The starting design was a 121-residue nanobody that sat against the bacterial crossover junction endodeoxyribonuclease RuvC, using its framework as well as its CDR loops.

Target sequence: MAGKVKKILGIDPGFHRMGYGVIESIGSKIKMIDYGSTETSKTKSIGERILEISCVLREIIKKHQPDSLILEELFFFKNLKTAINVAQARGAIILVAEECCLPVVELTPLQVKQSVTGFGRAEKGQIQKMVKTLLNLKEIPKPDDAADALAIAIAGSSWVKYE

Starting design: QVQLVESGGALVQPGGSLRLSCAASGFTSSSDTARWYRQAPGKEREWVAGIFWSSRFISYEDSVKGRFTISRDDARNTVYLQMNSLKPEDTAVYYCAKYFRLSSRNRYWYWGQGTQVTVSS

Co-folded model of the target and the binder:
Amino acid sequence: MAGKVKKILGIDPGFHRMGYGVIESIGSKIKMIDYGSTETSKTKSIGERILEISCVLREIIKKHQPDSLILEELFFFKNLKTAINVAQARGAIILVAEECCLPVVELTPLQVKQSVTGFGRAEKGQIQKMVKTLLNLKEIPKPDDAADALAIAIAGSSWVKYE
Amino acid sequence: QVQLVESGGALVQPGGSLRLSCAASGFTSSSDTARWYRQAPGKEREWVAGIFWSSRFISYEDSVKGRFTISRDDARNTVYLQMNSLKPEDTAVYYCAKYFRLSSRNRYWYWGQGTQVTVSS
Repeated sequence: MAGKVKKILGIDPGFHRMGYGVIESIGSKIKMIDYGSTETSKTKSIGERILEISCVLREIIKKHQPDSLILEELFFFKNLKTAINVAQARGAIILVAEECCLPVVELTPLQVKQSVTGFGRAEKGQIQKMVKTLLNLKEIPKPDDAADALAIAIAGSSWVKYE
Repeated sequence: QVQLVESGGALVQPGGSLRLSCAASGFTSSSDTARWYRQAPGKEREWVAGIFWSSRFISYEDSVKGRFTISRDDARNTVYLQMNSLKPEDTAVYYCAKYFRLSSRNRYWYWGQGTQVTVSS
């Protein structure tokens, strides 16, 4: 039945590298469908990089037809330039989702960690190991951005209930 | 409790038209978005069309653009799918789904039971 399968897209935002992960969830079972990352050229203008991120995201949405997009919130950054770049990428991602009539759920890094591991102070390696376990994968997904995007998708599946 | 009921599915000849309705009952709030999906036997669910209430954006799957039109009637809390120039490949069970954001942690996709559309000579 169509309404029993959750289709969730998780995004780990960034201008240099955007990670994505797509899962399906039925009851307590979670299945990995796709993951990857895309890089934008550092030599291109901000407008060109935003367009590139937007085009790739539209292709992912068209290919996988997710029901919801899960995005990690800006919570805390040591580097202001990094925070600004991430915010710009997030803006582009949210705009594309809106144009595609795709609801966005934003989760903090703490919420993602708690949802995936049950422990809010989990280290990155523990999160990636749990992604492998929950999705029954042979290897920890690479690159790190894709593994993080899958973690975000897994977390998001518990924030959206299907009735 | 929110309940969604689709109606309007029927057997039609190629080139024909149908209008599907999705009525919601059990009001707690307005939905943020509504979508039509379809599923043919042995195939994966396919998104067909969507509408965001607040932003007024409407989006269609490429194969139905120009043939299908999604619309809404806020007073009756009903979403429609007008399907024209129907083809045999449109044969499927059509599902309505509505997304509700009740709180930061309570977000729901509600789904109807589906209505059968069959396009056959």

Binder CDR3 paired with the target's terminal strand, K161 to E163. CDR1 and CDR2 covered target E98 to P103, where a helix gave way to a loop, while framework residues met the target's N-terminus and its loop around D67. Numbering is sequential along each chain rather than by an antibody scheme. All structures and effects on binding were computed predictions, not measurements.

The first replacement, Y108D, changed a CDR3 tyrosine that rested against target K161 and E163. Predicted recognition of the target was far poorer than in the starting design. No reliable pose emerged, but aspartate plausibly sacrificed ring packing and brought negative charge near target E163.

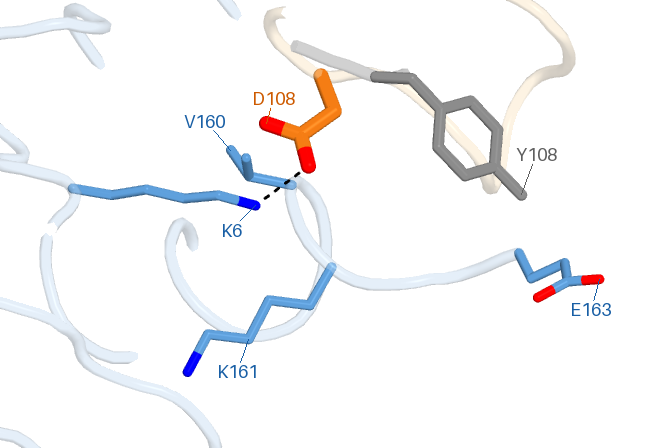
Y108D near target K161 and E163, with the old side chain gray, the new one orange and target residues blue. The close-ups each come from a single predicted structure, whose polar contacts are dashed; the text goes by what most predictions agree on, which may be fewer bonds.

R35N replaced a CDR1 arginine that hydrogen-bonded to the backbone of target P66, C100 and C101. This variant was predicted to bind far worse than the starting design. Its placement was uncertain; asparagine may have been too short to bridge those backbone groups.

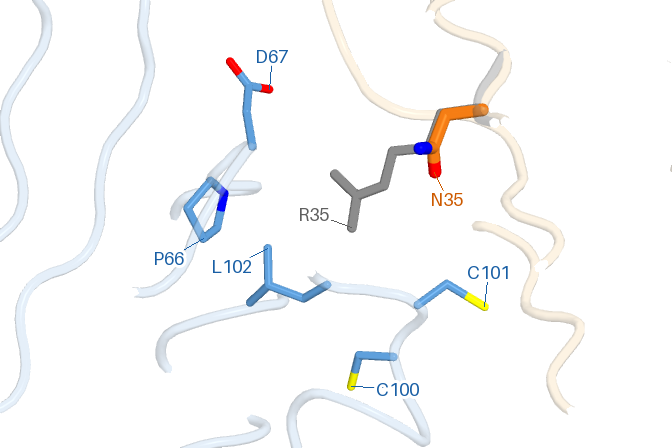
R35N laid onto the earlier pose, beside target P66, C100 and C101.

R35K put lysine in place of the same backbone-binding arginine. Computed affinity declined sharply from that of the starting design. The complex could not be modelled with confidence, suggesting that positive charge alone could not substitute for arginine's branched set of hydrogen-bond donors.

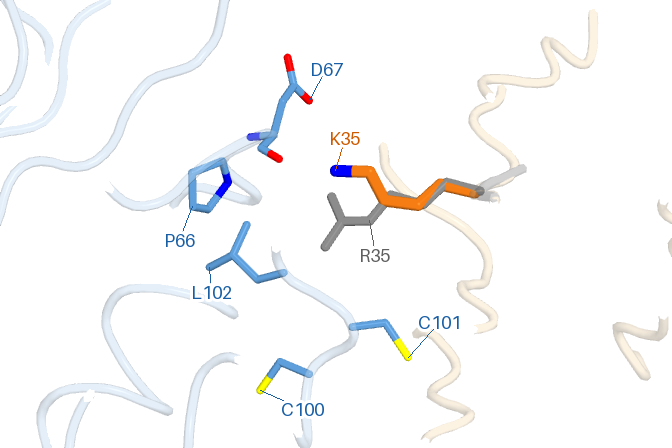
R35K overlaid on the earlier pose, near target P66, C100 and C101.

R35I exchanged that arginine for a branched hydrophobic residue. The binder's modelled hold on the target was much weaker than at the start. No dependable contacts could be read, but an isoleucine side chain cannot donate hydrogen bonds to backbone carbonyls.

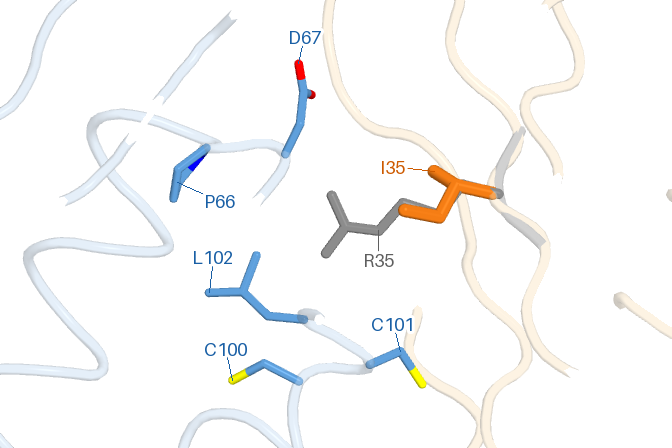
R35I superimposed on the earlier pose, with target P66, C100 and C101.

F52R changed a CDR2 phenylalanine that lay against target E98, C101, L102 and P103. The binder with F52R was predicted to outbind the starting design and became the best design so far. Arginine formed a salt bridge with target E98 and still touched C101, which binder T33 now also contacted. Pairing with the acidic helix end apparently outweighed the lost aromatic packing.

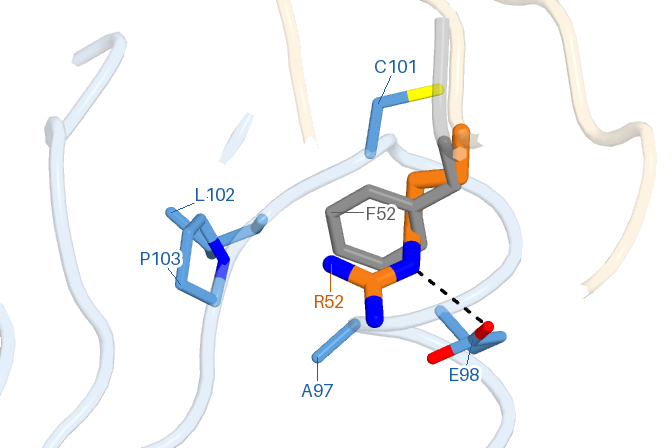
F52R with target E98, C101, L102 and P103.

On the F52R design, R107L replaced a CDR3 arginine that touched target V105 and paired with the backbone of K161. The replacement was predicted to be detrimental relative to the best design so far. Leucine kept those contacts and added packing with target P103 and V160 and a backbone bond to W159. Binder R101 and R105 also gained polar contacts, but binder R35 lost its bonds to target C100 and C101, perhaps the more important change.

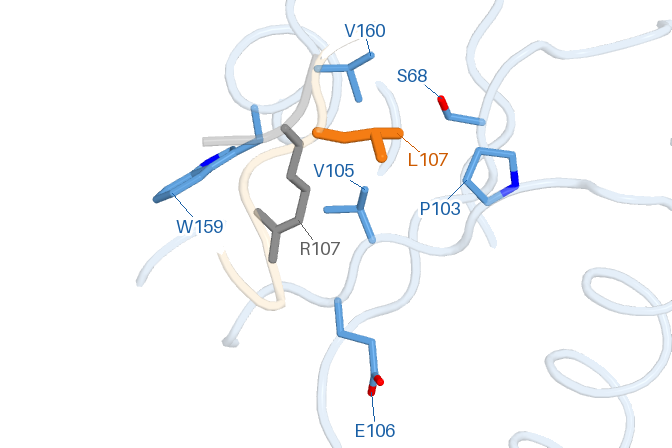
R107L with target P103, V105, W159 and V160.

W109T altered a CDR3 tryptophan that contacted target D67, P103 and Y162, hydrogen-bonded to S68, and paired with the backbone of K161 and E163. Computed recognition was much poorer than with F52R alone. The pose was unresolved; threonine probably could not fill the space left by the indole ring.

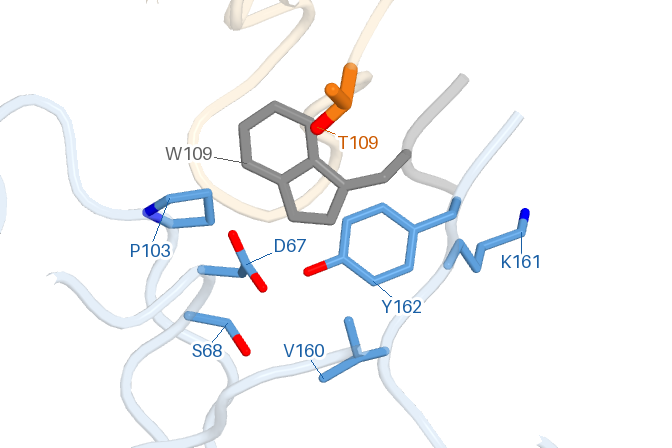
W109T with target D67, S68, P103 and Y162.

R52Y replaced the arginine that paired with target E98 and touched C101. This variant was expected to bind far worse than the F52R design. It had no trustworthy pose. Losing the salt bridge probably contributed, although that would not explain why the original phenylalanine could be accommodated.

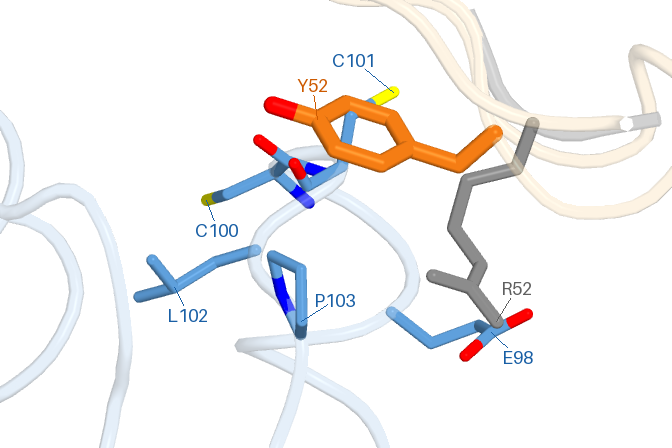
R52Y laid onto the earlier pose, near target E98 and C101.

G50D added an acidic side chain at a CDR2 glycine that only grazed target C101. Predicted affinity declined steeply relative to the F52R design. No clear arrangement emerged, possibly because there was little room for a side chain.

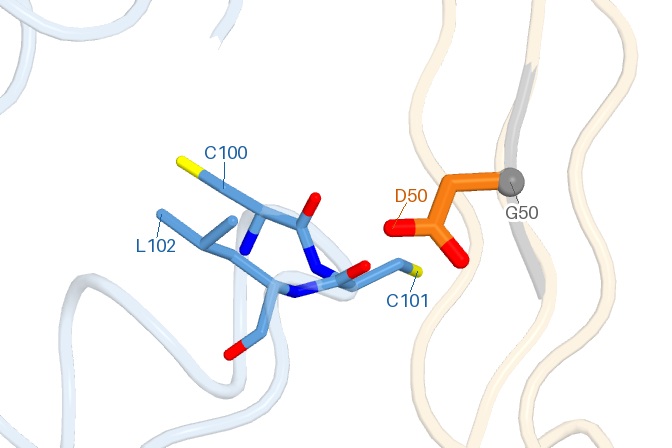
G50D overlaid on the earlier pose, beside target C100, C101 and L102.

W109R put a positive charge in place of the tryptophan lying among target D67, P103 and Y162. The binder's computed hold was far weaker than that of the F52R design. Its position was uncertain, but any attraction to target D67 seemingly failed to compensate for the missing ring.

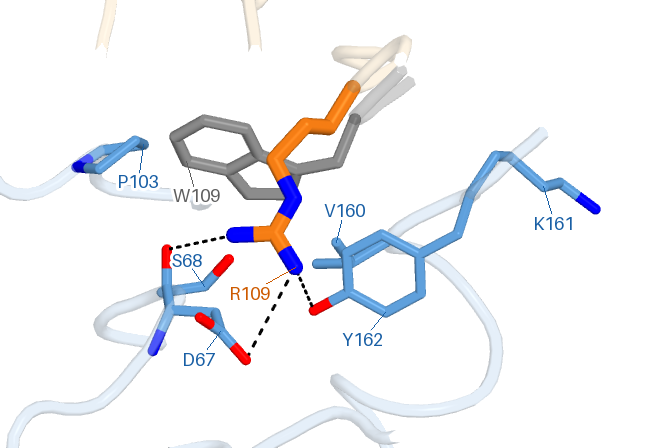
W109R with target D67, S68, P103 and Y162.

G50M introduced a flexible, nonpolar side chain at the glycine beside target C101. This binder was predicted to underperform the F52R design by a wide margin. It could not be placed reliably either. Similar results for aspartate and methionine pointed to crowding, or a need for glycine's backbone flexibility.

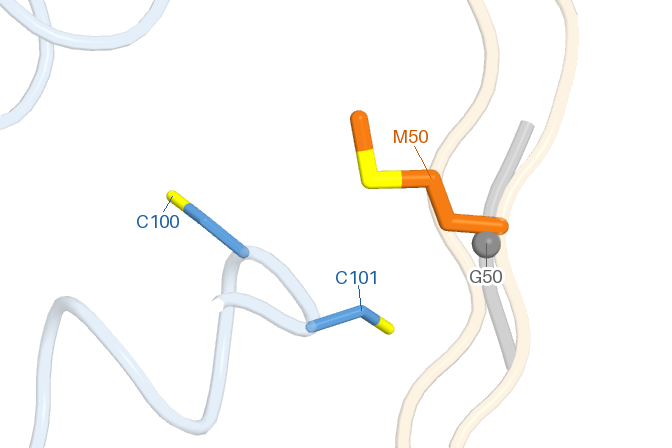
G50M with target C100 and C101.

R35Y substituted an aromatic ring for the arginine that bound the target backbone around C100 and C101. It was modelled as strongly detrimental relative to the F52R design. No convincing pose resulted; the rigid ring and its hydroxyl presumably could not reproduce arginine's hydrogen bonds.

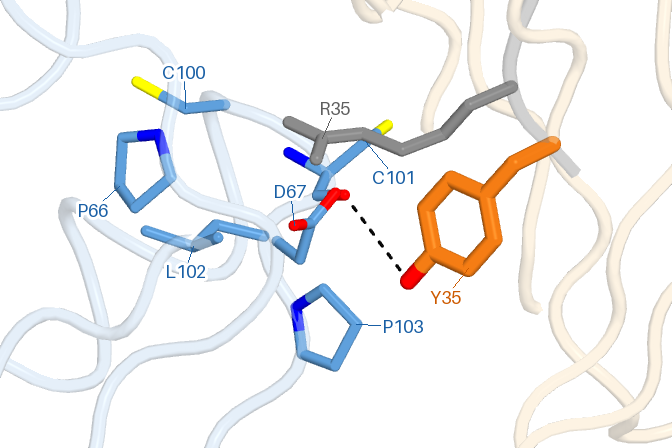
R35Y with target P66, C100 and C101.

S59Y enlarged a CDR2 serine that touched target C100. Predicted recognition improved over the F52R design, making F52R+S59Y the best design so far. Tyrosine still lay against target C100. Elsewhere, binder W47 reached target I61, binder E44 formed a salt bridge with target K7, and binder R35 gained packing on target C101 while losing its bond to P66. The larger side chain may have settled the surrounding interface into a closer fit.

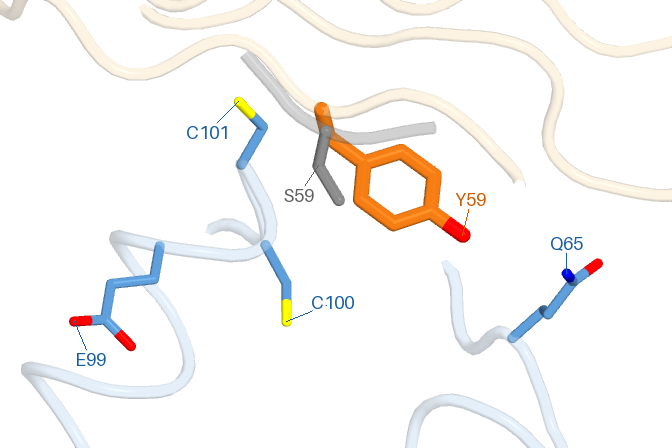
S59Y with target Q65, E99, C100 and C101.

W109R was then made on F52R+S59Y, where the tryptophan kept its earlier contacts and also bonded to the backbone of target D67. This variant was predicted to bind far worse than the best design so far. Arginine formed a salt bridge with target D67 and a hydrogen bond to Y162, but lost contact with P103, S68 and E163. Binder W111 also lost packing against target A2 and Y162. Shape appeared to matter more here than charge pairing.

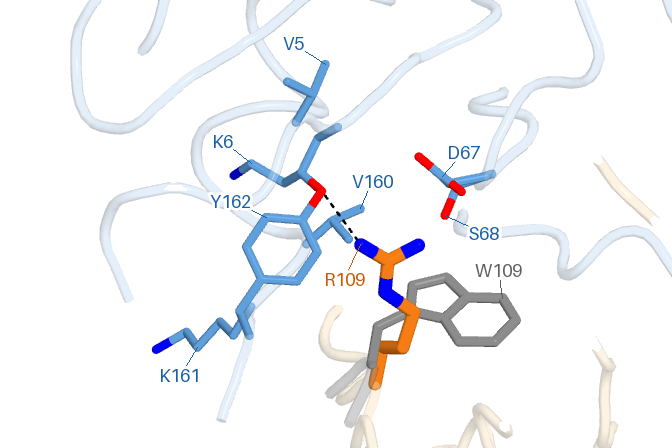
W109R with target D67, S68, K161 and Y162.

R35L replaced the arginine that now rested on target C101 and bonded to the backbone of C100 and C101. Modelled affinity declined greatly from that of F52R+S59Y. Leucine scarcely reached target C101, and binder W47 and W109 lost contacts too, suggesting that the arginine helped seat the wider interface.

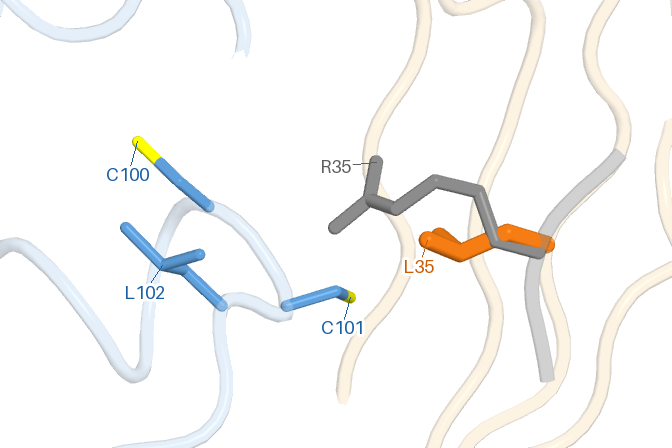
R35L with target C100, C101 and L102.

W109V placed a small hydrophobic residue where tryptophan spanned target D67, S68, P103 and Y162. The binder's predicted hold was weaker than that of F52R+S59Y. Valine retained the backbone pairing and contact with target Y162 but no longer reached D67, S68 or P103, and binder W111 lost its backbone bond to target E163. New polar contacts from binder R105 apparently did not make up the difference.

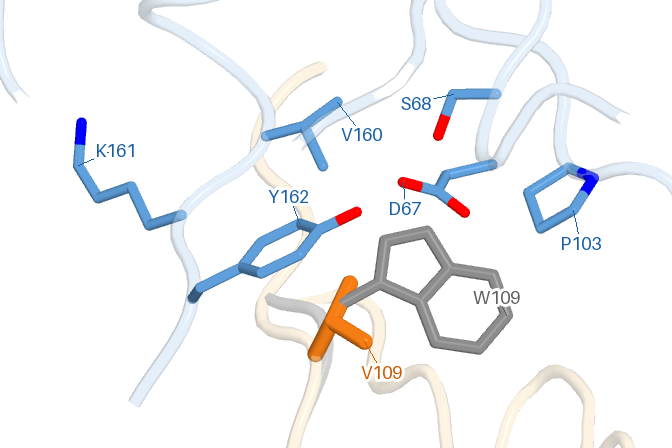
W109V with target D67, S68, P103 and Y162.

The best design overall was F52R+S59Y, which had a confidently modelled interface and was predicted to bind far better than the starting design.

Final design: QVQLVESGGALVQPGGSLRLSCAASGFTSSSDTARWYRQAPGKEREWVAGIRWSSRFIYYEDSVKGRFTISRDDARNTVYLQMNSLKPEDTAVYYCAKYFRLSSRNRYWYWGQGTQVTVSS

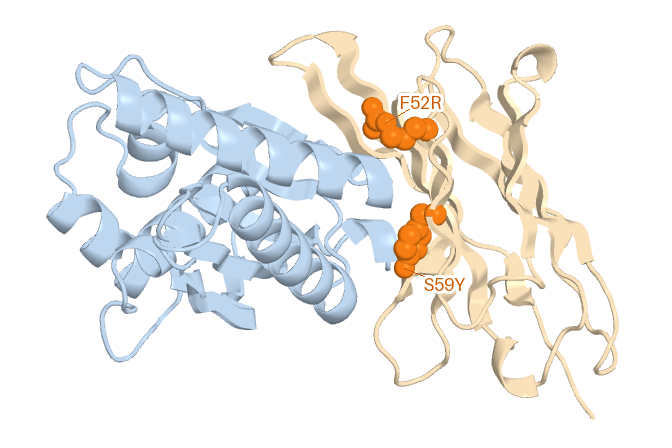
The final complex, with the target pale blue, the binder pale orange and the F52R and S59Y side chains as orange spheres.

For this target, the predictions favored a binder anchored by arginine at 35, donating hydrogen bonds to the backbone of target C100 and C101, and tryptophan at 109, filling the space among target D67, P103 and Y162. In CDR2 they preferred arginine at 52, opposite target E98, and tyrosine at 59, against target C100. They also favored keeping binder R107 and Y108 along the target's terminal strand, and glycine at 50. The replacements to avoid were those that added a side chain at 50, removed the charge at 52 or 107, put an acid at 108, or exchanged either anchor, even for a residue of similar charge or hydrophobic character.